User: What are the two sequences?

Expert: The target is a heme-degrading domain-containing protein from Micrococcaceae, possibly just one domain of it: MEGSLEASIARIEAEVRELQFPGFSLDDALNLGLLLVELGKERSLPIAIDITKGEQVLFHVALPGATPDNGHWIRAKQRTAARYEVPSLLVGLRGRLGGGRIEDNAWFDQSRYAAHGGAFPIYVTGVGAVATVTVSGLPQLQDHDLVVEALRDILGSSLRD

The starting minibinder is: MRLELPAGMSPDEVRRRTREALEADPDGPVFEVIIESREHLEIFLEVLNDDSFEAFIRRARRR

The predicted pose of the binder on its target:
């Protein structure tokens, strides 16, 4: 089994292709955010959850145990996902393909951007990325995977009957 | 809705503040909420318990 970098990139790219909304309303944002709250409650996760469209916060909840630093990391990861229009984890992983890190580039402003897992664009079929859902409070892979789990659940549920 | 639920707040106050925040901006999509205890999280979710939403997302339950 090959090393994790290329496999991880391929996995995230597949998640991007899979996780597409037919549209994204304010009710969709509320439902997605509250699903993440329920997962965090059920698993006692010390996370903060954010859904933002451009500069407009649509949903933000900090659960017990989350810290003010989680809010800062949310905005940094969110800016990365919005700028590159891919998950923040994917930005970081792709940056490693040349043997370096994206953070080593002079044009990557670490005071405003973070290429760590946890932010995922909300894609609408035929439109592209319209918003970003972000979780902060866990190790970066777990932040990313929790978001993916919630997106997959929401999108699977909308296909009933 | 902007809401802070510090750990020392009584259950009745948590319910009241949550309902007031929802009613103040019922059409607003924004939940900016800080919840400091698990008990308050449970009460917050009880107030938000629109049955369709609870049934939809509660712990792997379908419908």
């Amino acid at each position: 089994m090959e090393g994790s970098l290329e496999a991880s990139i391929a996995r995230i790219e597949a998640e991007v292709r899979e996780l597409q909304f037919p549209g994204f309303s304010l009710d969709d944002a509320l439902n997605l955010g509250l699903l993440l709250v329920e997962l965090g409650k059920e698993r006692s996760l010390p996370i903060a959850i954010d859904i933002t469209k451009g500069e407009q916060v649509l949903f933000h909840v900090a659960l017990p145990g989350a810290t003010p630093d989680n809010g800062h990391w949310i905005r940094a990861k969110q800016r990365t996902a919005a700028r590159y229009e891919v998950p923040s984890l994917l930005v970081g992983l792709r940056g490693r393909l040349g043997g370096g890190r994206i953070e080593d580039n002079a044009w990557f402003d670490q005071s405003r951007y973070a290429a760590h897992g946890g932010a995922f664009p909300i894609y609408v079929t035929g439109v592209g990325a319209v918003a970003t859902v972000t979780v902060s409070g866990l190790p970066q892979l777990q932040d990313h995977d929790l978001v993916v789990e919630a997106l997959r659940d929401i999108l699977g549920s909308s296909l009933r009957d | 809705m902007r809401l802070e639920l510090p750990a020392g707040m009584s259950p009745d106050e948590v319910r009241r503040r949550t309902r007031e925040a929802l009613e103040a901006d019922p059409d607003g999509p924004v939940f900016e909420v800080i919840i400091e205890s698990r008990e308050h999280l449970e009460i917050f979710l009880e107030v938000l318990n629109d049955d369709s939403f609870e049934a939809f997302i509660r712990r792997a339950r379908r419908r």

User: Where do they meet?

Expert: The binder's second strand pairs with the target strand spanning Gln56 to Ala62, which leads into a loop carrying Leu63 and Pro64. The binder's second and third helices lie against a helical target surface running from Leu26 to Lys41. All structures and binding outcomes here come from computation, not experiment.

User: The first step is V30S. Binder Val30, in a loop, grazes target Gln56, Val57 and Leu58.

Expert: It is predicted to boost binding, making this the current lead. Ser30 also makes little contact, but binder Phe31 gains a backbone hydrogen bond to target Leu58, perhaps extending the strand pairing.

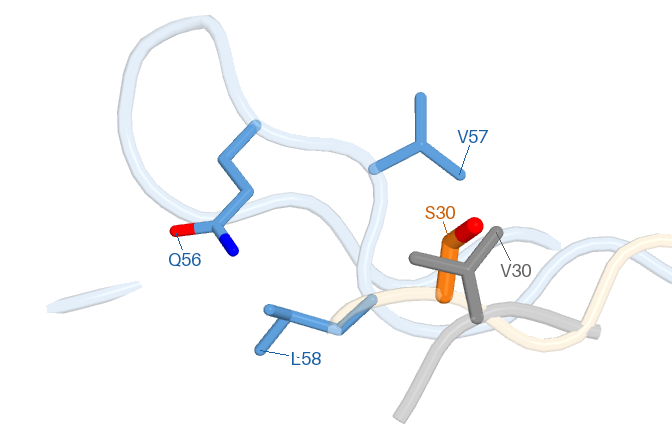
V30S beside target Gln56, Val57 and Leu58, with the old side chain gray, the new one orange and target residues blue. In every panel, a dashed line is a polar contact in that particular model; the description keeps to bonds found in a majority of the models.

User: What about F31L+I34F+S37G? Binder Phe31 rests on target Leu30, Leu34, Phe59 and Val61, Ile34 on Ala62, and Ser37 brushes Pro64.

Expert: Predicted affinity decreases sharply, and no reliable complex emerges. Leucine may underfill Phe31's hydrophobic patch, though the edits cannot be separated.

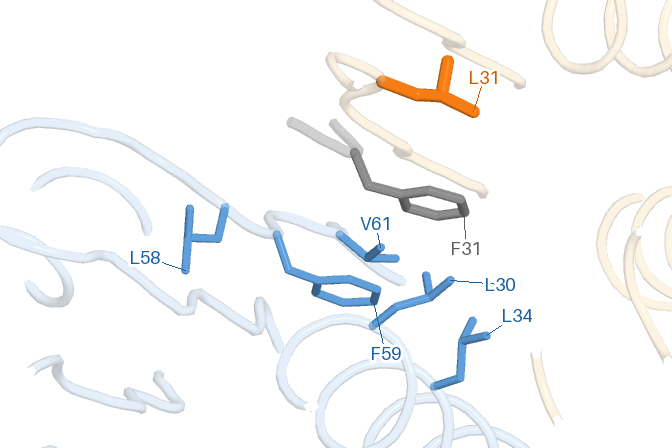
F31L with target Leu30, Leu34, Phe59 and Val61.

User: And S37T+L45F+F56L? Binder Ser37 skims target Pro64, helical Leu45 meets Val37 and Lys41, and Phe56 has no lasting contact.

Expert: The combination is predicted to diminish binding, with uncertain placement. Phenylalanine might crowd the target helix, but any of the three could be responsible.

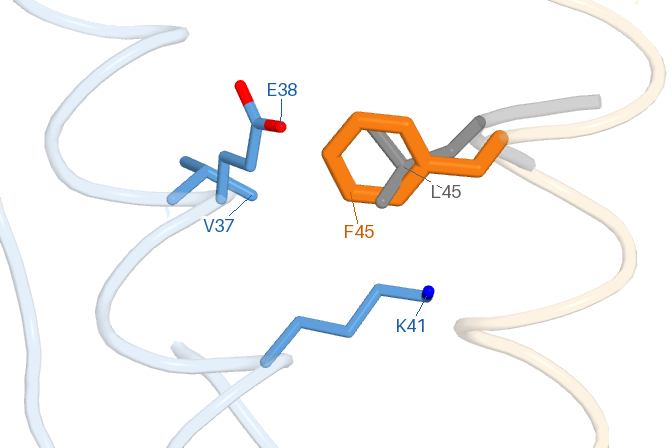
L45F with target Val37, Glu38 and Lys41.

User: L41Q? Binder Leu41, in the second helix, lies against target Lys41 and Leu63.

Expert: Predicted affinity decreases steeply, leaving no dependable arrangement. A polar amide probably suits leucine and lysine's hydrocarbon stem poorly.

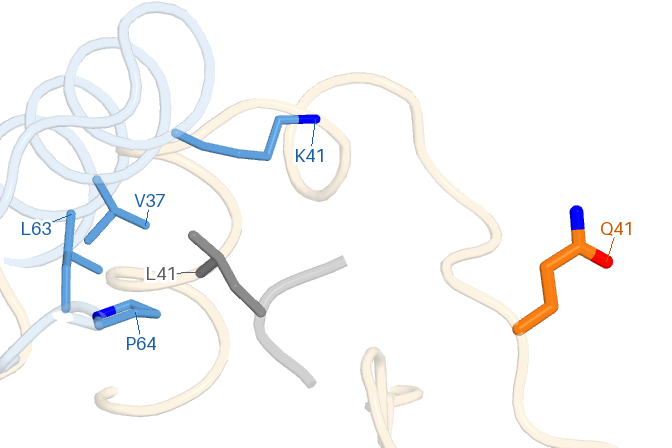
L41Q with target Val37, Lys41, Leu63 and Pro64.

User: What about L41K, at that same contact?

Expert: This is predicted to diminish binding greatly, again without a credible complex. Nonpolar packing is likely lost, and a positive charge beside target Lys41 may add repulsion.

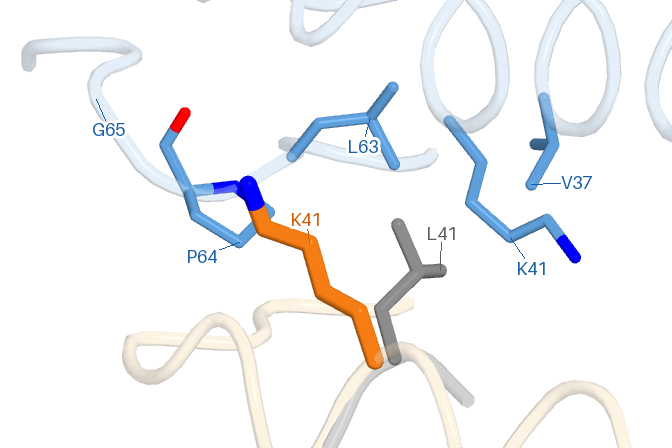
L41K with target Val37, Lys41, Leu63 and Pro64.

User: E32R+R38Q? Binder Glu32, on the strand, touches target Val57 and His60, while Arg38 starts out hydrogen-bonded to Ser44.

Expert: Predicted affinity decreases heavily, and the fit is unresolved. Reversing the charge near target His60 may hurt, but neither edit is isolated.

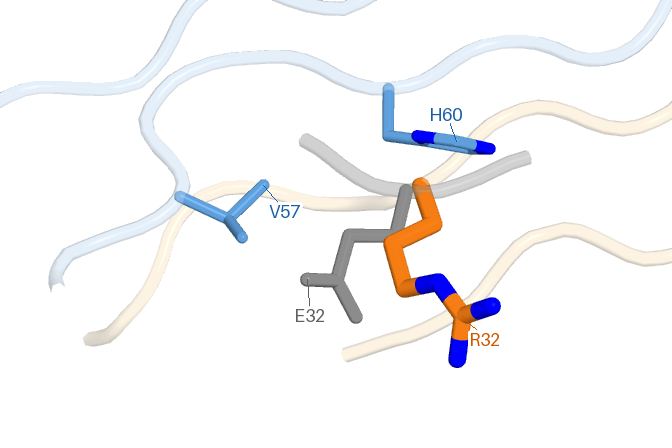
E32R with target Val57 and His60.

User: P29V? Binder Pro29, in a loop, lightly touches target Leu26 and Gln56 through Leu58.

Expert: Predicted binding is essentially unchanged, so the current lead stays. Valine makes the same glancing contacts, suggesting a tolerant position.

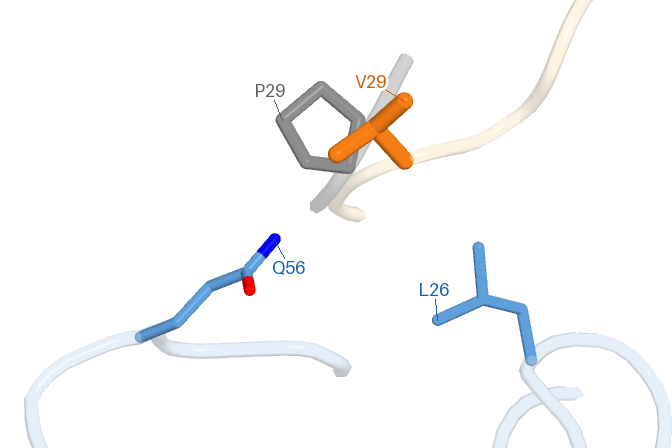
P29V with target Leu26 and Gln56.

User: V33R? Binder Val33 sits against target Val61, its backbone hydrogen-bonded to His60 and Ala62.

Expert: A large decrease in affinity is predicted, with no trustworthy placement. A long, charged side chain probably cannot fit there without disturbing the paired strands.

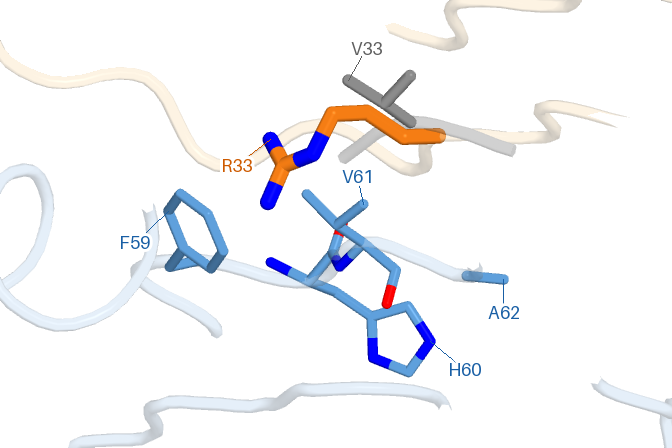
V33R with target Phe59, His60, Val61 and Ala62.

User: P26E? Binder Pro26 is a loop residue without steady target contact.

Expert: Predicted affinity increases, and the edit is kept. Glu26 stays clear of the target too, while binder Phe53 regains contact with target Leu34. Any effect is presumably indirect.

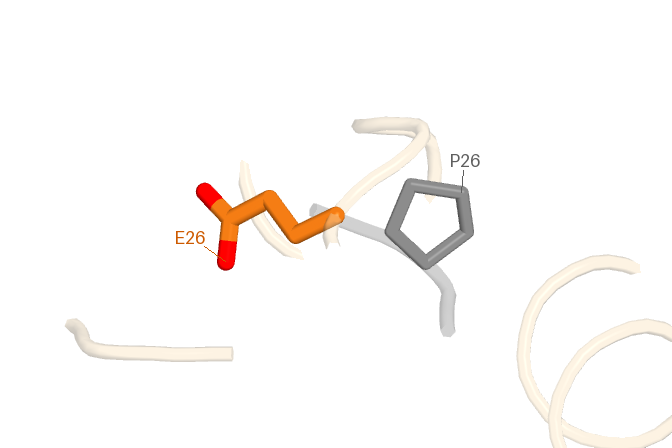
P26E, with no target residue close enough to draw.

User: I34T+A60I? Binder Ile34 touches target Ala62, and Ala60, in the third helix, just reaches Leu26.

Expert: The pair is predicted to boost binding and joins the current lead. Thr34 keeps its contact, and Ile60 settles against target Leu26. More hydrophobic coverage may help, though neither edit is tested alone.

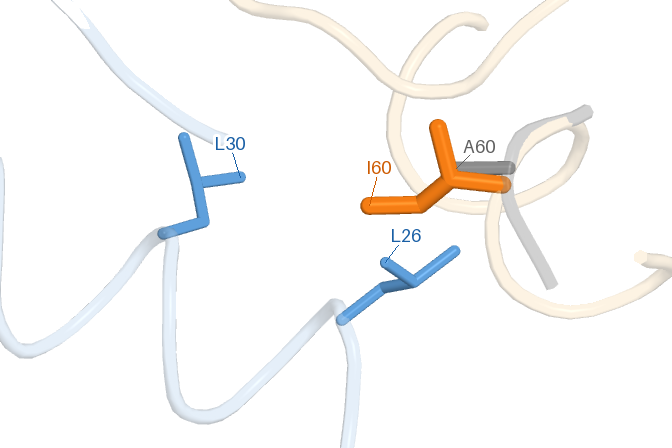
A60I with target Leu26 and Leu30.

User: E32L? Binder Glu32 now leans on target Val57.

Expert: Predicted affinity holds about level, and the edit is dropped. Leu32 touches target His60 instead, so the negative charge seems dispensable.

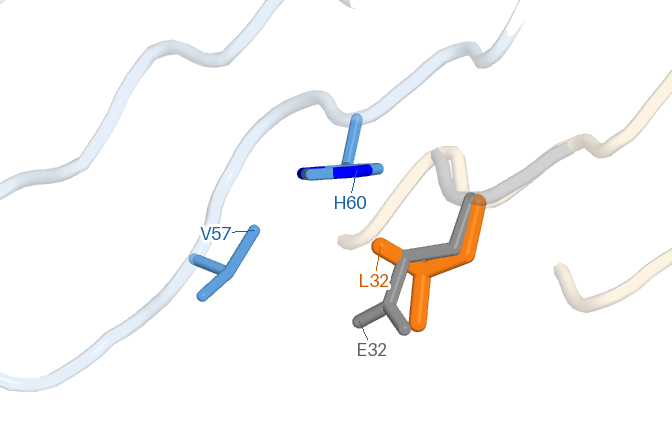
E32L with target Val57 and His60.

User: E36V+F56S? Binder Glu36 grazes target Pro64, and Phe56 now contacts Leu30.

Expert: Together they are predicted to diminish binding greatly. Val36 still grazes the proline, while Ser56 loses contact. Removing the aromatic ring might weaken the interface or the binder's own core, but the blame is unresolved.

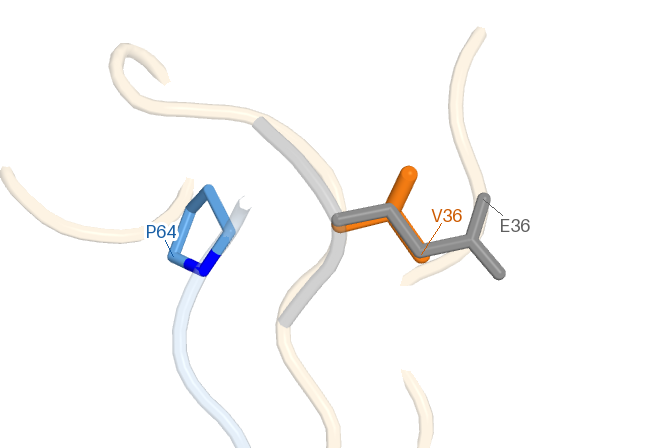
E36V with target Pro64.

User: I57R? Binder Ile57, in the third helix, rests on target Leu30.

Expert: Predicted affinity increases, so it carries forward. Arg57 has no steady contact, and binder Arg61 loses a salt bridge to target Asp27. Meanwhile, binder Ser30, Leu41 and Arg59 gain contacts with target Leu58, Pro64 and Asp27, respectively. The interface may be resettling, but the cause is unclear.

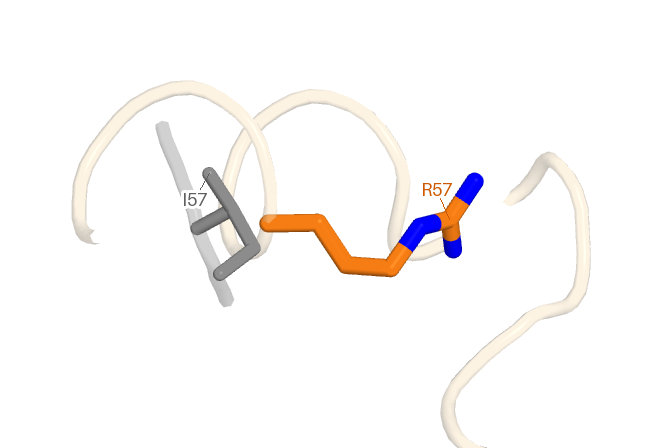
I57R, with no target residue close enough to draw.

User: I35G+L41Y? Binder Ile35 pairs with target Ala62's backbone and touches Pro64, while Leu41 meets Lys41, Leu63 and Pro64.

Expert: Predicted affinity decreases drastically, and no convincing complex forms. Glycine could loosen the strand, and tyrosine could overfill leucine's space.

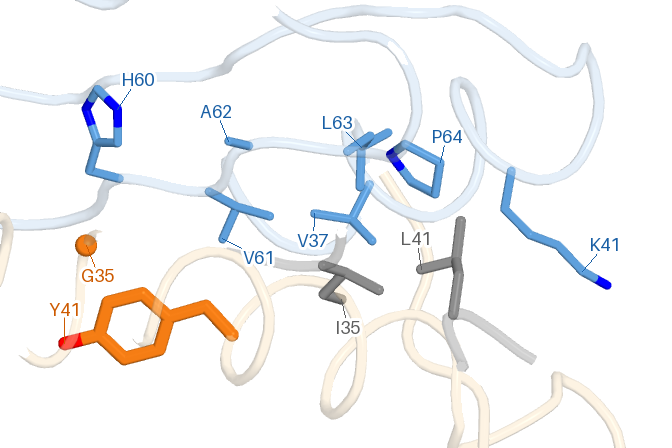
L41Y and I35G with target Lys41, Ala62, Leu63 and Pro64.

User: I35M+E36T+F56L? Binder Ile35 contacts target Ala62 and Pro64, Glu36 skims Pro64, and Phe56 touches Leu30.

Expert: These are predicted to diminish binding markedly. Met35 keeps the backbone bond but loses the proline, Thr36 still skims it, and Leu56 scarcely reaches target Leu30. Binder Phe31 and Ile60 also lose contacts, so looser packing overall may be the cause.

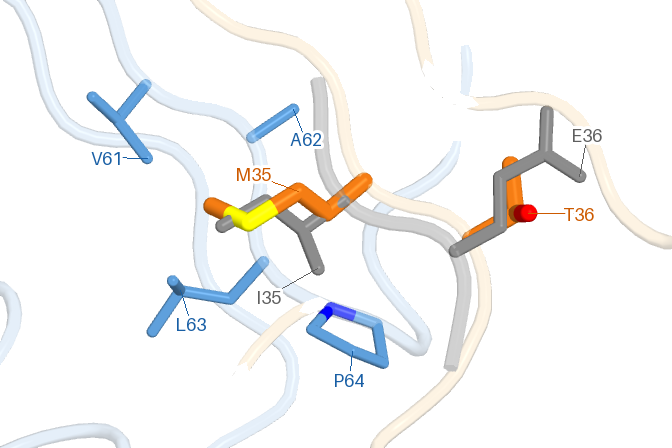
I35M and E36T with target Val61, Ala62, Leu63 and Pro64.

User: T34I+R59S? Binder Thr34 now only brushes target Ala62, and Arg59 forms a salt bridge with Asp27.

Expert: Predicted affinity decreases substantially. Ile34 sits closer to the alanine, but Ser59 makes no lasting contact. Since earlier leads tolerate Ile34, the lost charge pair is the likelier cause, though unproven.

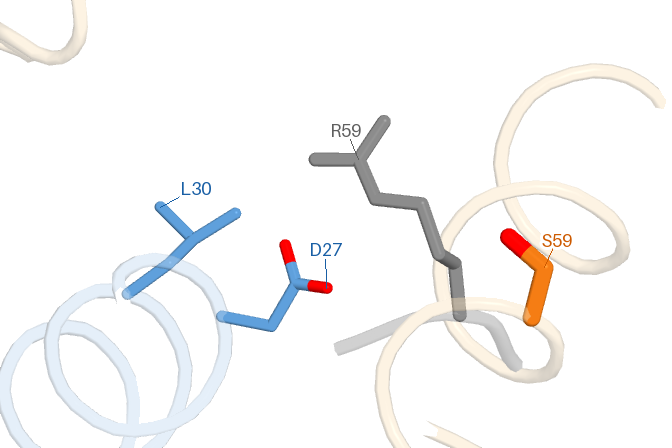
R59S with target Asp27 and Leu30.

User: V33S+S37Y+L45N? Binder Val33 lies on target Val61, Ser37 grazes Pro64, and Leu45 now meets Glu38 and Lys41.

Expert: The set is predicted to diminish binding severely, with no reliable fit. Two nonpolar contact residues turn polar, which plausibly costs packing, although tyrosine could also interfere.

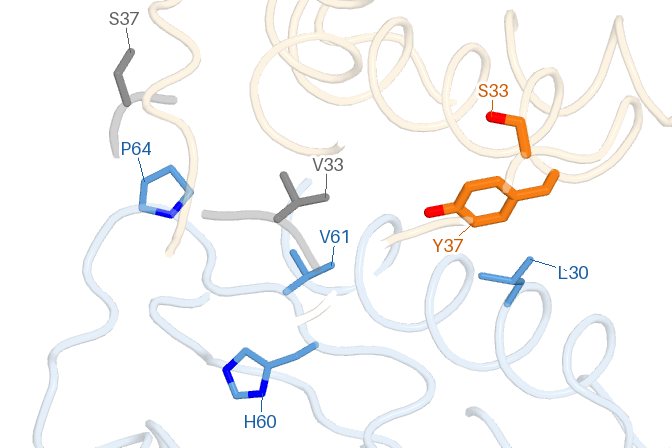
S37Y and V33S with target Leu30, His60, Val61 and Pro64.

User: G28P+R38N+D50G? Binder Gly28 skims target Leu26, Arg38 now only brushes Ser44 and Pro64, and Asp50 makes no steady contact.

Expert: Predicted affinity increases, and all three enter the current lead. Asn38 nestles against target Pro64, while Pro28 and Gly50 contribute little contact. Binder Phe53 engages target Leu30 and Leu34, and Arg57 takes over the Asp27 salt bridge from Arg59 as Phe56 loses its contact. The helices may sit better, but no single edit can be credited.

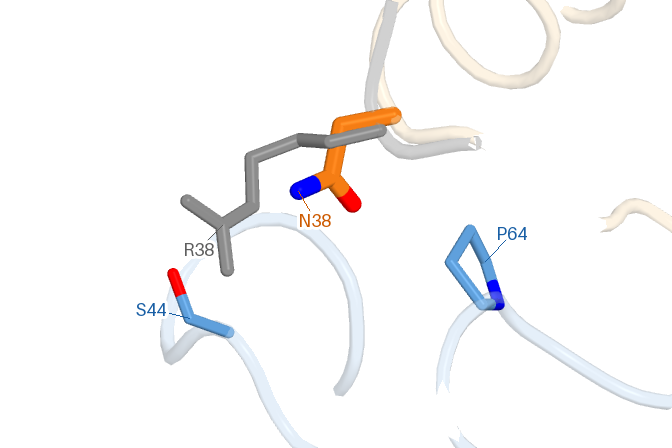
R38N with target Ser44 and Pro64.

User: E23A? Binder Glu23, in the first helix, has no steady target contact.

Expert: Predicted binding barely moves, and the edit is left out. Ala23 also stays off the target, and small contact gains and losses elsewhere appear to cancel.

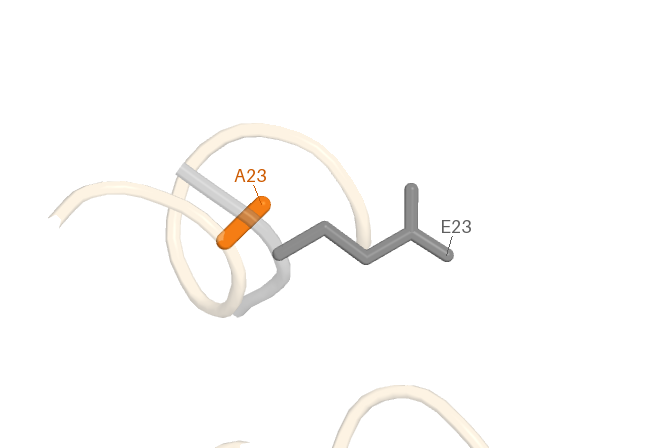
E23A, with no target residue close enough to draw.

User: Which design is best overall?

Expert: The current lead, P26E+G28P+V30S+I34T+R38N+D50G+I57R+A60I, has a confidently modelled interface and is predicted to bind far better than the start: MRLELPAGMSPDEVRRRTREALEADEDPPSFEVTIESNEHLEIFLEVLNGDSFEAFRRRIRRR

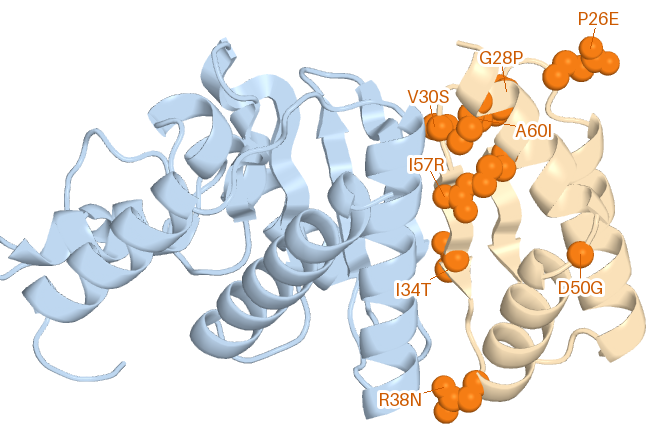
The final complex, with the target pale blue, the binder pale orange and side chains that differ from the start as orange spheres.

User: What does this target want from a binder?

Expert: The predictions favor a strand whose backbone pairs with target Leu58, His60 and Ala62 through binder positions 31, 33 and 35. An aromatic Phe31 covers the hydrophobic patch, compact Val33 fits against target Val61, and branched Ile35 meets Pro64.

They also favor nonpolar side chains on the binder's helices: Leu41 and Leu45 around target Lys41, Phe53 on Leu30 and Leu34, and Ile60 on Leu26. Target Asp27 appears to suit a positive partner, supplied in the final design by Arg57 and Arg61.

The clearest things to avoid are glutamine or lysine at binder position 41 and arginine at 33, each strongly disfavored alone. Shrinking Phe31 or Phe56, or replacing Ile35 or Leu45, also looks risky, though that evidence comes only from combined edits.